# Reshaping a nanobody against a DUF6276 family protein

The target is a DUF6276 family protein from Halocatena marina.

Target sequence: MTCPDCDSPLVPFFVPTELREYAPDSQRTLAICTQCLSLHPTNQPELDAASDPAFDRISESFPTGEAAVPMALVLGLLKSLALNRSEIEHLLERVERAGADPLLVIDRVGRQGSTQPQWDAARRRHQLEQFLD

Starting nanobody, numbered sequentially like the target: QVKLQQSGGGLVQPGGSLRLSCAASESLTSVYRMGWYRQAPGNQRELVATISLFGATNYADSVKGRFTISRDNAKNTVYLQMNNLEPGDTAVYYCNLVRRDRDGTEYDYWGQGTQVTVSS

Predicted complex (target, then binder):
């Protein structure tokens, strides 16, 4: 399974019901590109809440547990921050509640040579900090 | 170097309310976590409440439903609203601010402490 935008591997994952209102088209299952971080619909009926997505293929320090899926969604939505502002704000709070630091993840993903996000990490970090103003 | 200036404590009767303030000398927009701790004589310092950068809060069980932490980034200030105070809430209250650098190293800053006394 490869990314239609850049041909890199995709990581499929289940979107918990409580997070679907923040996911593109309220999809039950998505895939995130390991390089460009774009989100794509996927048809994998075997995925469920017990599945353990291989997000370590994005970053070795990628959050685990309850922070993992909301963080993956944030990364995929950041290409259109203005359009997705409300979704990103709710997801960021969910990542914090689960004990992870979303700005640190954004910095680390932006610095790794294996990713080429469709957005600039330093600019997005700064814009997200301005949500607090 | 971040400096924290606390205010708002004092003496109050049981059932009363107080609002603690903690003003930071620098912007809160890069602060990983802010919080309030308290220490009664003879006890260890204990967590009261925290608030994270994007609004996630955590409370000690003993204060849930009575205390509310909040932040005002325009004023670089964090607040603790304390309602329905009990004698067991008597302590010195300390605000705490944690910065985290890009490598994940945490740097703690503490206010000077504010006495809260609940006595009939």
């Amino acid at each position: 399974m490869t990314c239609p935008d850049c041909d890199s591997p995709l990581v499929p994952f289940f979107v918990p019901t409580e997070l679907r209102e923040y996911a593109p088209d309220s999809q039950r299952t998505l895939a995130i590109c390991t390089q460009c971080l774009s989100l794509h619909p996927t048809n994998q009926p075997e995925l469920d809440a017990a599945s353990d997505p291989a997000f370590d293929r994005i970053s070795e320090s990628f959050p685990t547990g309850e922070a993992a899926v909301p963080m993956a969604l944030v990364l995929g939505l950041l290409k259109s921050l203005a359009l997705n502002r409300s979704e990103i704000e709710h997801l960021l709070e969910r990542v914090e509640r689960a004990g992870a630091d979303p700005l640190l993840v954004i910095d680390r993903v932006g610095r790794q040579g294996s990713t080429q996000p469709q957005w600039d990490a330093a600019r997005r970090r700064h814009q997200l900090e301005q949500f607090l103003d | 170097q971040v400096k924290l200036q606390q205010s708002g404590g004092g003496l109050v009767q049981p059932g009363g309310s107080l609002r603690l303030s903690c003003a930071a000398s620098e912007s809160l927009t890069s602060v990983y976590r802010m919080g309030w701790y308290r220490q009664a004589p003879g006890n260890q310092r204990e967590l009261v409440a925290t608030i994270s950068l994007f609004g996630a809060t955590n409370y000690a069980d003993s204060v849930k439903g009575r205390f509310t932490i909040s932040r005002d980034n325009a004023k670089n200030t964090v607040y603790l609203q304390m309602n329905n105070l009990e004698p067991g809430d008597t302590a010195v209250y300390y605000c705490n601010l944690v910065r985290r650098d890009r490598d994940g190293t945490e740097y703690d800053y503490w206010g000077q402490g504010t006495q809260v006394t609940v006595s009939s």

The structures and binding effects here, however plausible, are computed predictions rather than measurements.

## Phenylalanine in place of Ser52, leucine in place of Arg102

The binder's Ser52, in CDR2, rests against the target's Glu96. Arg102, in CDR3, hydrogen-bonds through its backbone to the target's Arg111, bringing like charges together. How does this step affect binding?

Predicted binding strengthens, making this the current lead. Phe52 still meets the target's Glu96, and Leu102 packs against its Asp107. Relief of charge repulsion may help, though either substitution could be responsible.

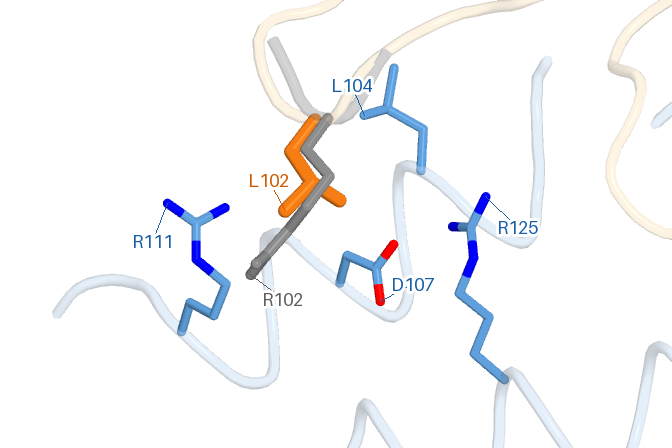
Leucine in place of Arg102 near the target's Asp107 and Arg111, with the old side chain gray, the new one orange and target residues blue. Throughout, dashed lines are the polar contacts of just the one model drawn; only those that persist from model to model count as bonds in the text.

## Arginine in place of Ser30, lysine in place of Tyr32

In CDR1, Ser30 grazes the target's Glu129 and Tyr32 lies against its Asp101. Do these substitutions reduce affinity?

No, predicted affinity seems steady, and the lead stays. Both new side chains only brush those acids, which suggests that a nearby opposite charge offers little without a salt bridge.

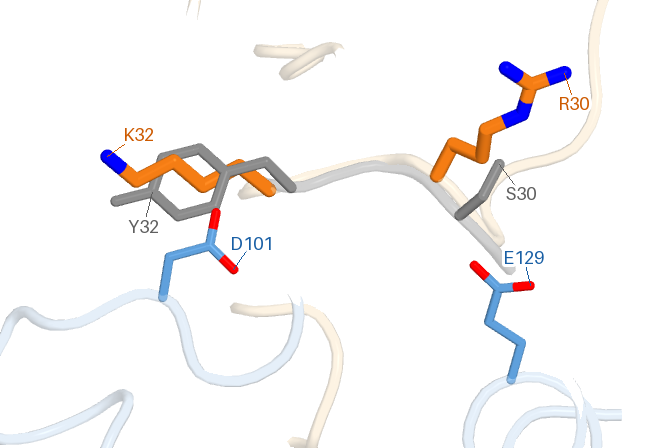
Arg30 and Lys32 with the target's Glu129 and Asp101.

## Tryptophan in place of Leu53, asparagine in place of Ala56

Both CDR2 residues make backbone hydrogen bonds to the target's Glu96. Leu53 also contacts the target's Leu103 and Leu132, and Ala56 its Glu96 and Arg97. Is this an upgrade?

No, it's a large predicted downgrade. The binder cannot be placed reliably, perhaps because the bulkier side chains crowd a close-fitting loop.

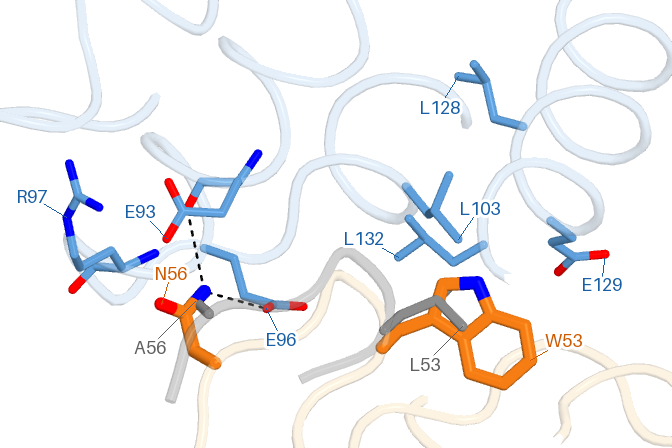
Trp53 and Asn56 near the target's Glu96, Arg97, Leu103 and Leu132.

## Serine in place of Phe52, methionine in place of Leu53, serine in place of Gly55, proline in place of Ala56

All these CDR2 residues meet the target's Glu96, the last three through backbone hydrogen bonds. Would this step mature affinity?

No, computed affinity erodes sharply, and no dependable binding mode emerges. Proline lacks a backbone NH to donate, and glycine permits turns that serine resists, so either could upset the loop.

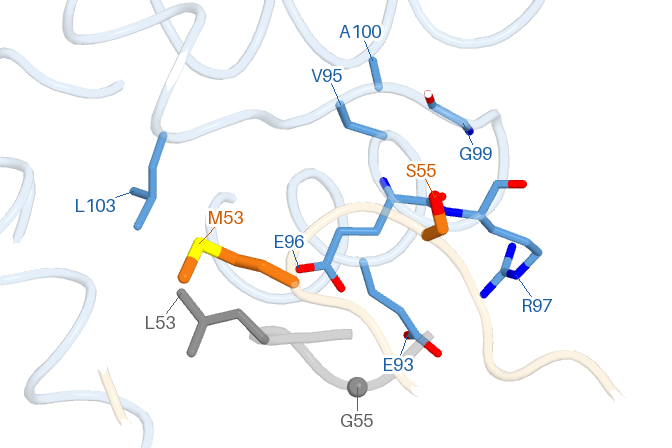
Met53 and Ser55 laid onto the earlier pose, near the target's Glu96 and Leu103.

## Histidine in place of Phe54, arginine in place of Gly55

Phe54 nestles among the target's Leu92, Glu96, Pro102, Leu103, Leu128 and Leu132. Like Gly55, it bonds to that Glu96 through its backbone. What happens to binding strength?

It falls steeply in the prediction, leaving the binder's position uncertain. Polar histidine probably suits this greasy pocket poorly, and arginine may strain the turn.

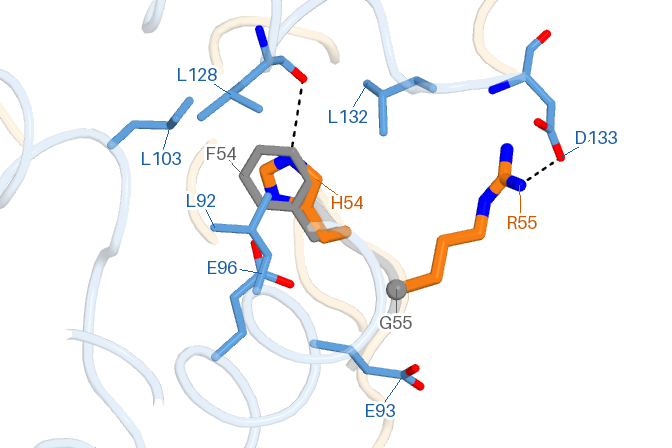
His54 and Arg55 near the target's Leu92, Glu96, Leu103 and Leu128.

## Proline in place of Ser30, leucine in place of Tyr32, proline in place of Leu53, lysine in place of Gly104

Ser30 skims the target's Glu129, Tyr32 contacts its Asp101, and Leu53 its Glu96, Leu103 and Leu132. Gly104, in CDR3, grazes the target's Leu104 and Arg108. Does this combination reduce affinity?

Yes, predicted affinity drops. Pro53 keeps only the target's Leu132, losing the hydrogen bond, and Leu32 hardly reaches its Asp101. Lys104 forms a salt bridge with the target's Asp107 but approaches its positive Arg111. The losses apparently outweigh that bridge.

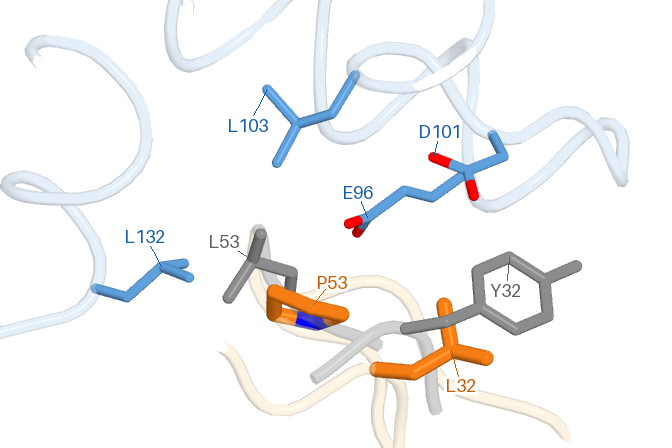
Pro53 and Leu32 with the target's Glu96, Asp101, Leu103 and Leu132.

## Alanine in place of Thr29, tryptophan in place of Phe52, glycine in place of Asp103, aspartate in place of Gly104

Thr29, in CDR1, brushes the target's Glu129, Leu132 and Asp133, while Phe52 rests on its Glu96. Asp103 makes a backbone hydrogen bond to the target's Arg108, which Gly104 skims. Does this improve on the current lead?

No, it's a modelled downgrade. Trp52 adds contact with the target's Gly99, and Asp104 pairs with its Arg108. But Gly103 loses its hydrogen bond, as does framework Asn73 with the target's Leu132, which may cost more.

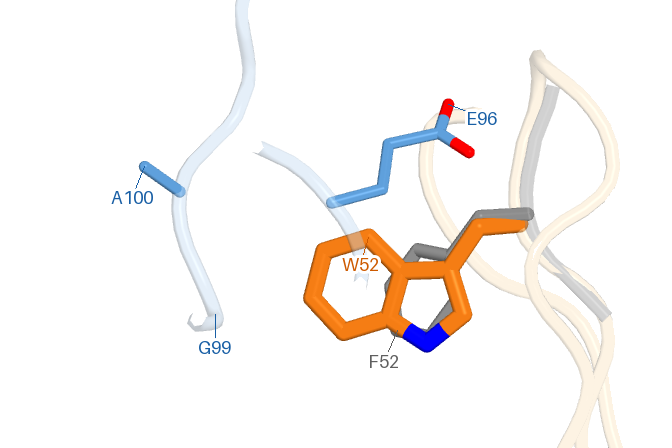
Trp52 beside the target's Glu96, Gly99 and Ala100.

## Lysine in place of Thr29, arginine in place of Phe52

Thr29 lightly touches the target's Glu129, Leu132 and Asp133, and Phe52 simply leans on its Glu96. Would these count as affinity-maturing substitutions?

Yes, predicted affinity matures, and this becomes the current lead. Lys29 packs against the target's Glu129, while Arg52 adds hydrogen bonds to the backbone of its Glu96 and Ala100. Long, positive side chains plausibly suit this acidic surface, and arginine offers donors that phenylalanine lacks.

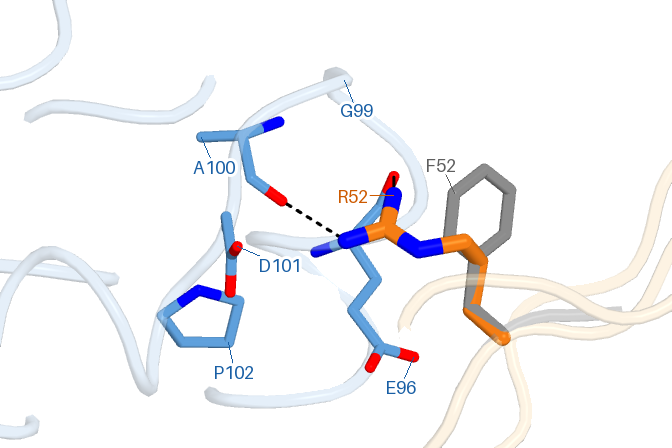
Arg52 with the target's Glu96 and Ala100.

## Isoleucine in place of Leu28, methionine in place of Leu53, glutamate in place of Gly104, serine in place of Asp108

The binder's Leu28 and Asp108 make no lasting contact. Leu53 meets the target's Glu96 and Leu103, and Gly104 grazes its Arg108. What is the impact on binding?

Computed binding strengthens, and all four substitutions enter the lead. Met53 also reaches the target's Leu132, while Glu104 packs on its Leu104 and forms a salt bridge with its Arg108. The binder's Ser30 and Leu102 gain packing against the target's Glu129 and Arg125, respectively. Ile28 and Ser108 stay clear, so the benefit probably lies with the added contacts.

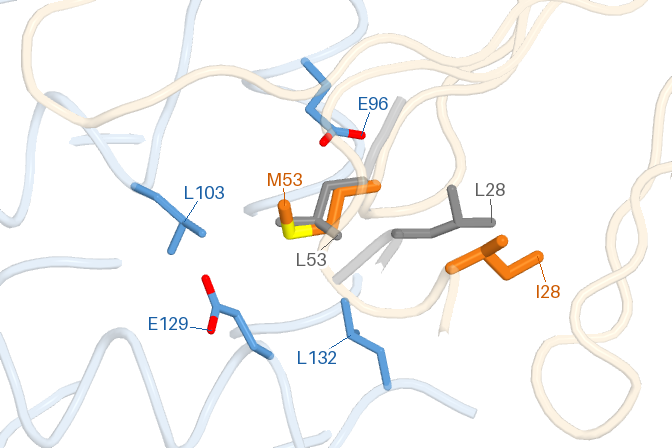
Met53 and Ile28 with the target's Glu96, Leu103, Glu129 and Leu132.

## Tyrosine in place of Arg100, valine in place of Leu102

In CDR3, Arg100 forms a salt bridge with the target's Asp101, and Leu102 lies against its Asp107 and Arg125. Does this pair weaken affinity?

Yes, predicted affinity plunges, with no trustworthy placement. Tyrosine cannot replace the charge, and shorter valine may reach less well.

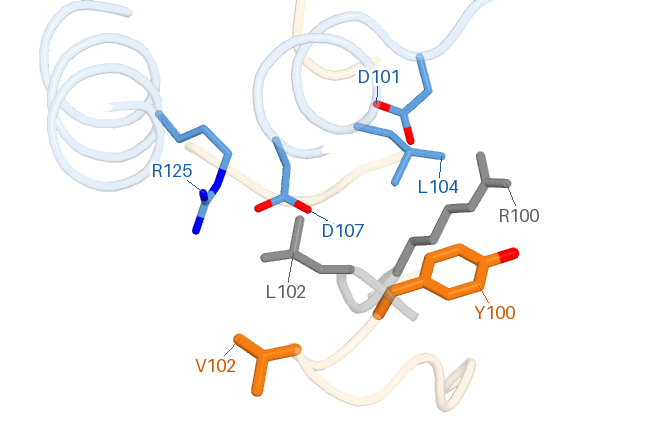
Tyr100 and Val102 laid onto the earlier pose, near the target's Asp101, Asp107 and Arg125.

## Serine in place of Lys29, alanine in place of Arg52

Lys29 now skims the target's Glu129, Gln130 and Leu132. Arg52 packs on the target's Glu96 and bonds to its Ala100 backbone. Is this an upgrade?

No, the predicted downgrade is large. Ser29 hydrogen-bonds to the target's Asp133, but Ala52 keeps only the packing. Losing arginine's bond and two positive charges is a likely explanation.

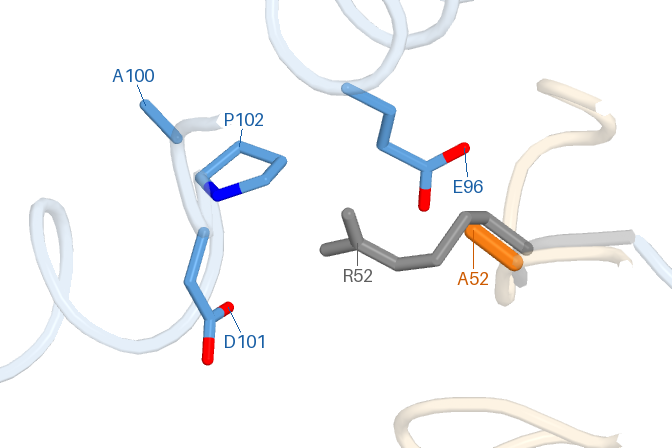
Ala52 near the target's Glu96 and Ala100.

## Tyrosine in place of Lys29, arginine in place of Ser30, glutamine in place of Leu102, isoleucine in place of Glu104

Lys29 and Ser30 sit by the target's Glu129. Leu102 contacts the target's Asp107 and Arg125, and Glu104 its Leu104 and Arg108. Would this mature affinity?

No, modelled affinity erodes badly. Tyr29 meets the target's Asp133, Arg30 pairs with its Glu129, and Gln102 bonds to its Arg111. These gains apparently cannot replace Leu102's packing and Glu104's salt bridge.

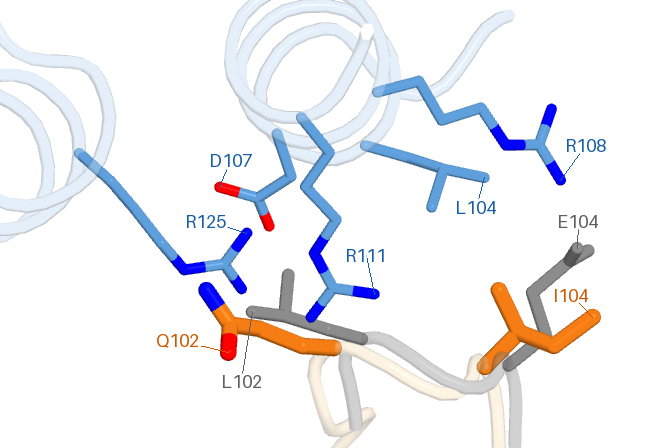
Gln102 and Ile104 with the target's Leu104, Arg108 and Arg111.

## Lysine in place of Arg52, serine in place of Met53, proline in place of Leu102, glycine in place of Glu104

Arg52 bonds to the target's Ala100, and Met53 covers its Leu103 and Leu132. Leu102 and Glu104 engage the target's Asp107, Arg125, Leu104 and Arg108. How does binding respond?

Predicted strength falls heavily. Lys52 bonds to the backbone of the target's Glu96 instead, Ser53 loses its Leu103, and Pro102 and Gly104 make only glancing contact. Thinner packing and the missing salt bridge probably both matter.

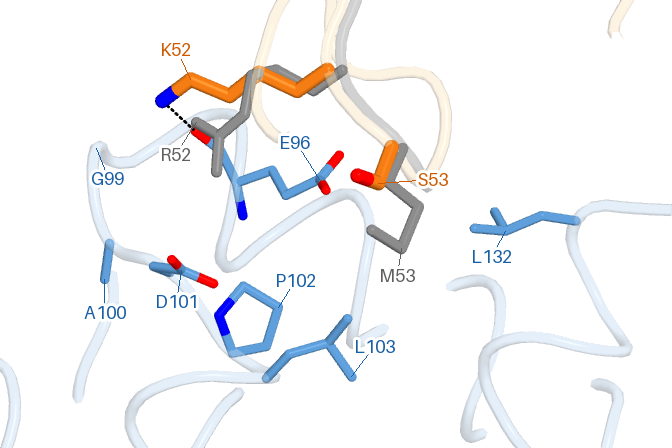
Lys52 and Ser53 near the target's Glu96, Ala100, Leu103 and Leu132.

## Leucine in place of Arg52, arginine in place of Glu104

Arg52 hydrogen-bonds to the target's Ala100, and Glu104 pairs with its Arg108. Does this step reduce affinity?

Yes, computed affinity drops sharply. Leu52 cannot make that bond, and Arg104 faces the target's Arg108 with a like charge. Both plausibly hurt, despite a new salt bridge from Lys29 to the target's Asp133.

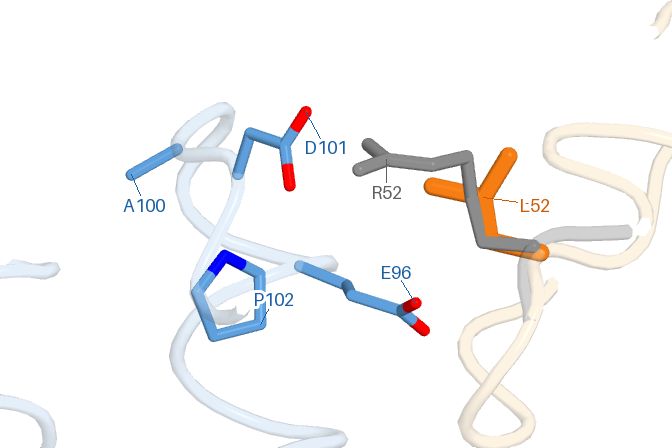
Leu52 near the target's Glu96 and Ala100.

## Isoleucine in place of Met53, histidine in place of Phe54

Met53 lies on the target's Leu103 and Leu132, and Phe54 fills the neighboring hydrophobic pocket. Does this beat the current lead?

No, it's a severe predicted downgrade, with no settled binding mode. Both variants carrying His54 behave this way, casting suspicion on its polarity, though it never appears alone.

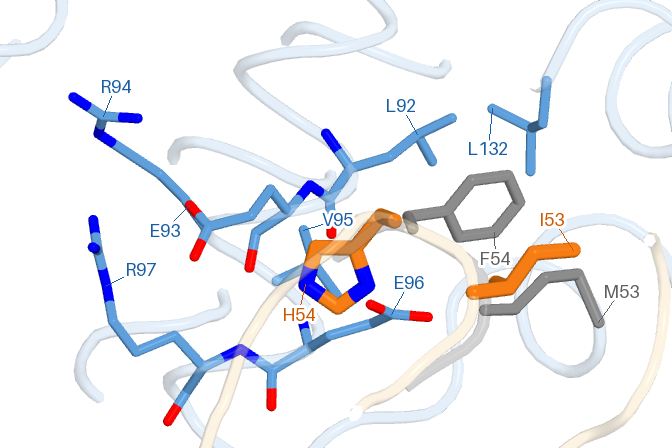
Ile53 and His54 laid onto the earlier pose, near the target's Leu92, Glu96 and Leu132.

## Isoleucine in place of Lys29, leucine in place of Met53

Lys29 brushes the target's Glu129, Gln130 and Leu132, while Met53 meets its Glu96, Leu103 and Leu132. Is this affinity-maturing?

No, predicted affinity erodes steeply. Leu53 retains methionine's contacts and Ile29 packs on the target's Glu129, although Ser30 and Leu102 lose some packing. The contacts don't explain so large a fall.

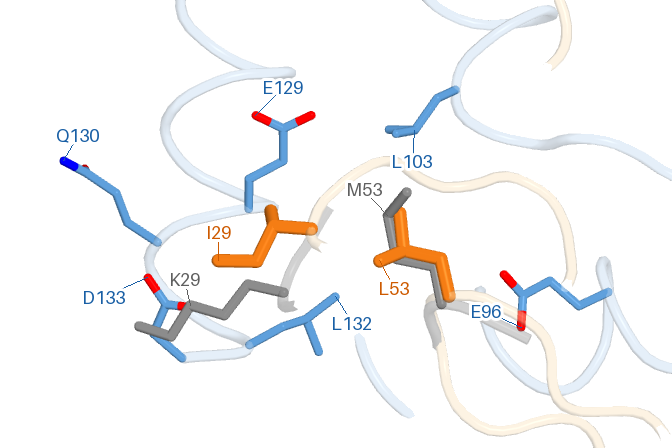
Ile29 and Leu53 with the target's Glu96, Leu103, Glu129 and Leu132.

## Leucine in place of Phe54, tyrosine in place of Leu102

Phe54 occupies the target's leucine-rich pocket, and Leu102 rests on its Asp107 and Arg125. What does this do to binding?

Modelled binding weakens greatly, and the binder's placement becomes unreliable. Leucine may underfill the pocket, or tyrosine may be too bulky for CDR3's contact.

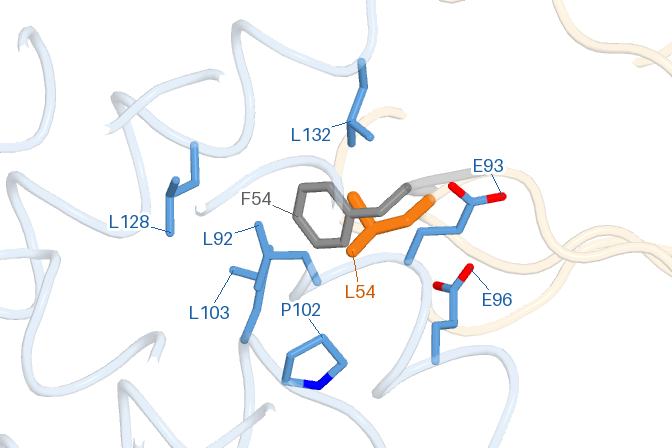
Leu54 among the target's Leu92, Pro102, Leu103, Leu128 and Leu132.

## What this target wants

The best design carries Ile28, Lys29, Arg52, Met53, Leu102, Glu104 and Ser108. It is predicted to bind far better than the start, with moderate confidence in the interface.

Final sequence: QVKLQQSGGGLVQPGGSLRLSCAASESIKSVYRMGWYRQAPGNQRELVATIRMFGATNYADSVKGRFTISRDNAKNTVYLQMNNLEPGDTAVYYCNLVRRDLDETEYSYWGQGTQVTVSS

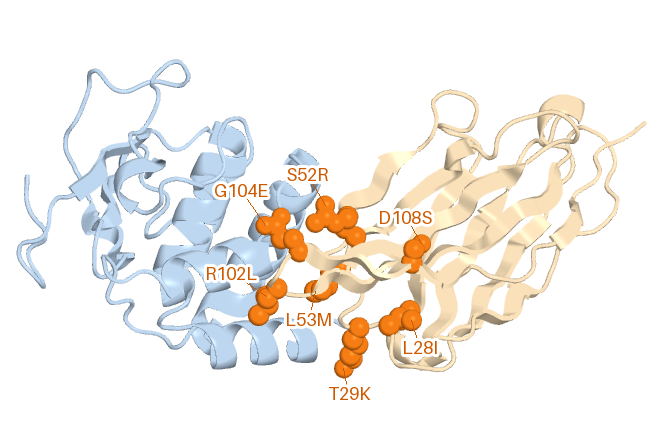
The final complex, target pale blue and binder pale orange, with substituted side chains as orange spheres.

Substitutions always came in groups, so individual preferences are inferences. In CDR2, the predictions favor aromatic Phe54 in the target's hydrophobic pocket, flexible Met53 over its Leu103 and Leu132, and Arg52 bonding to its Ala100 backbone. Small Gly55 and Ala56 complete a loop whose backbone grips the target's Glu96.

In CDR3, they favor positive Arg100 opposite the target's Asp101, medium-sized nonpolar Leu102 against its Asp107 and Arg125, and negative Glu104 opposite its Arg108. In CDR1, they favor keeping Lys29 near the target's acidic Glu129 and Asp133, while positions 30 and 32 seem more tolerant.

They disfavor replacing Phe54, putting proline or extra bulk into the CDR2 turn, and placing positive charge beside the target's Arg108 or Arg111.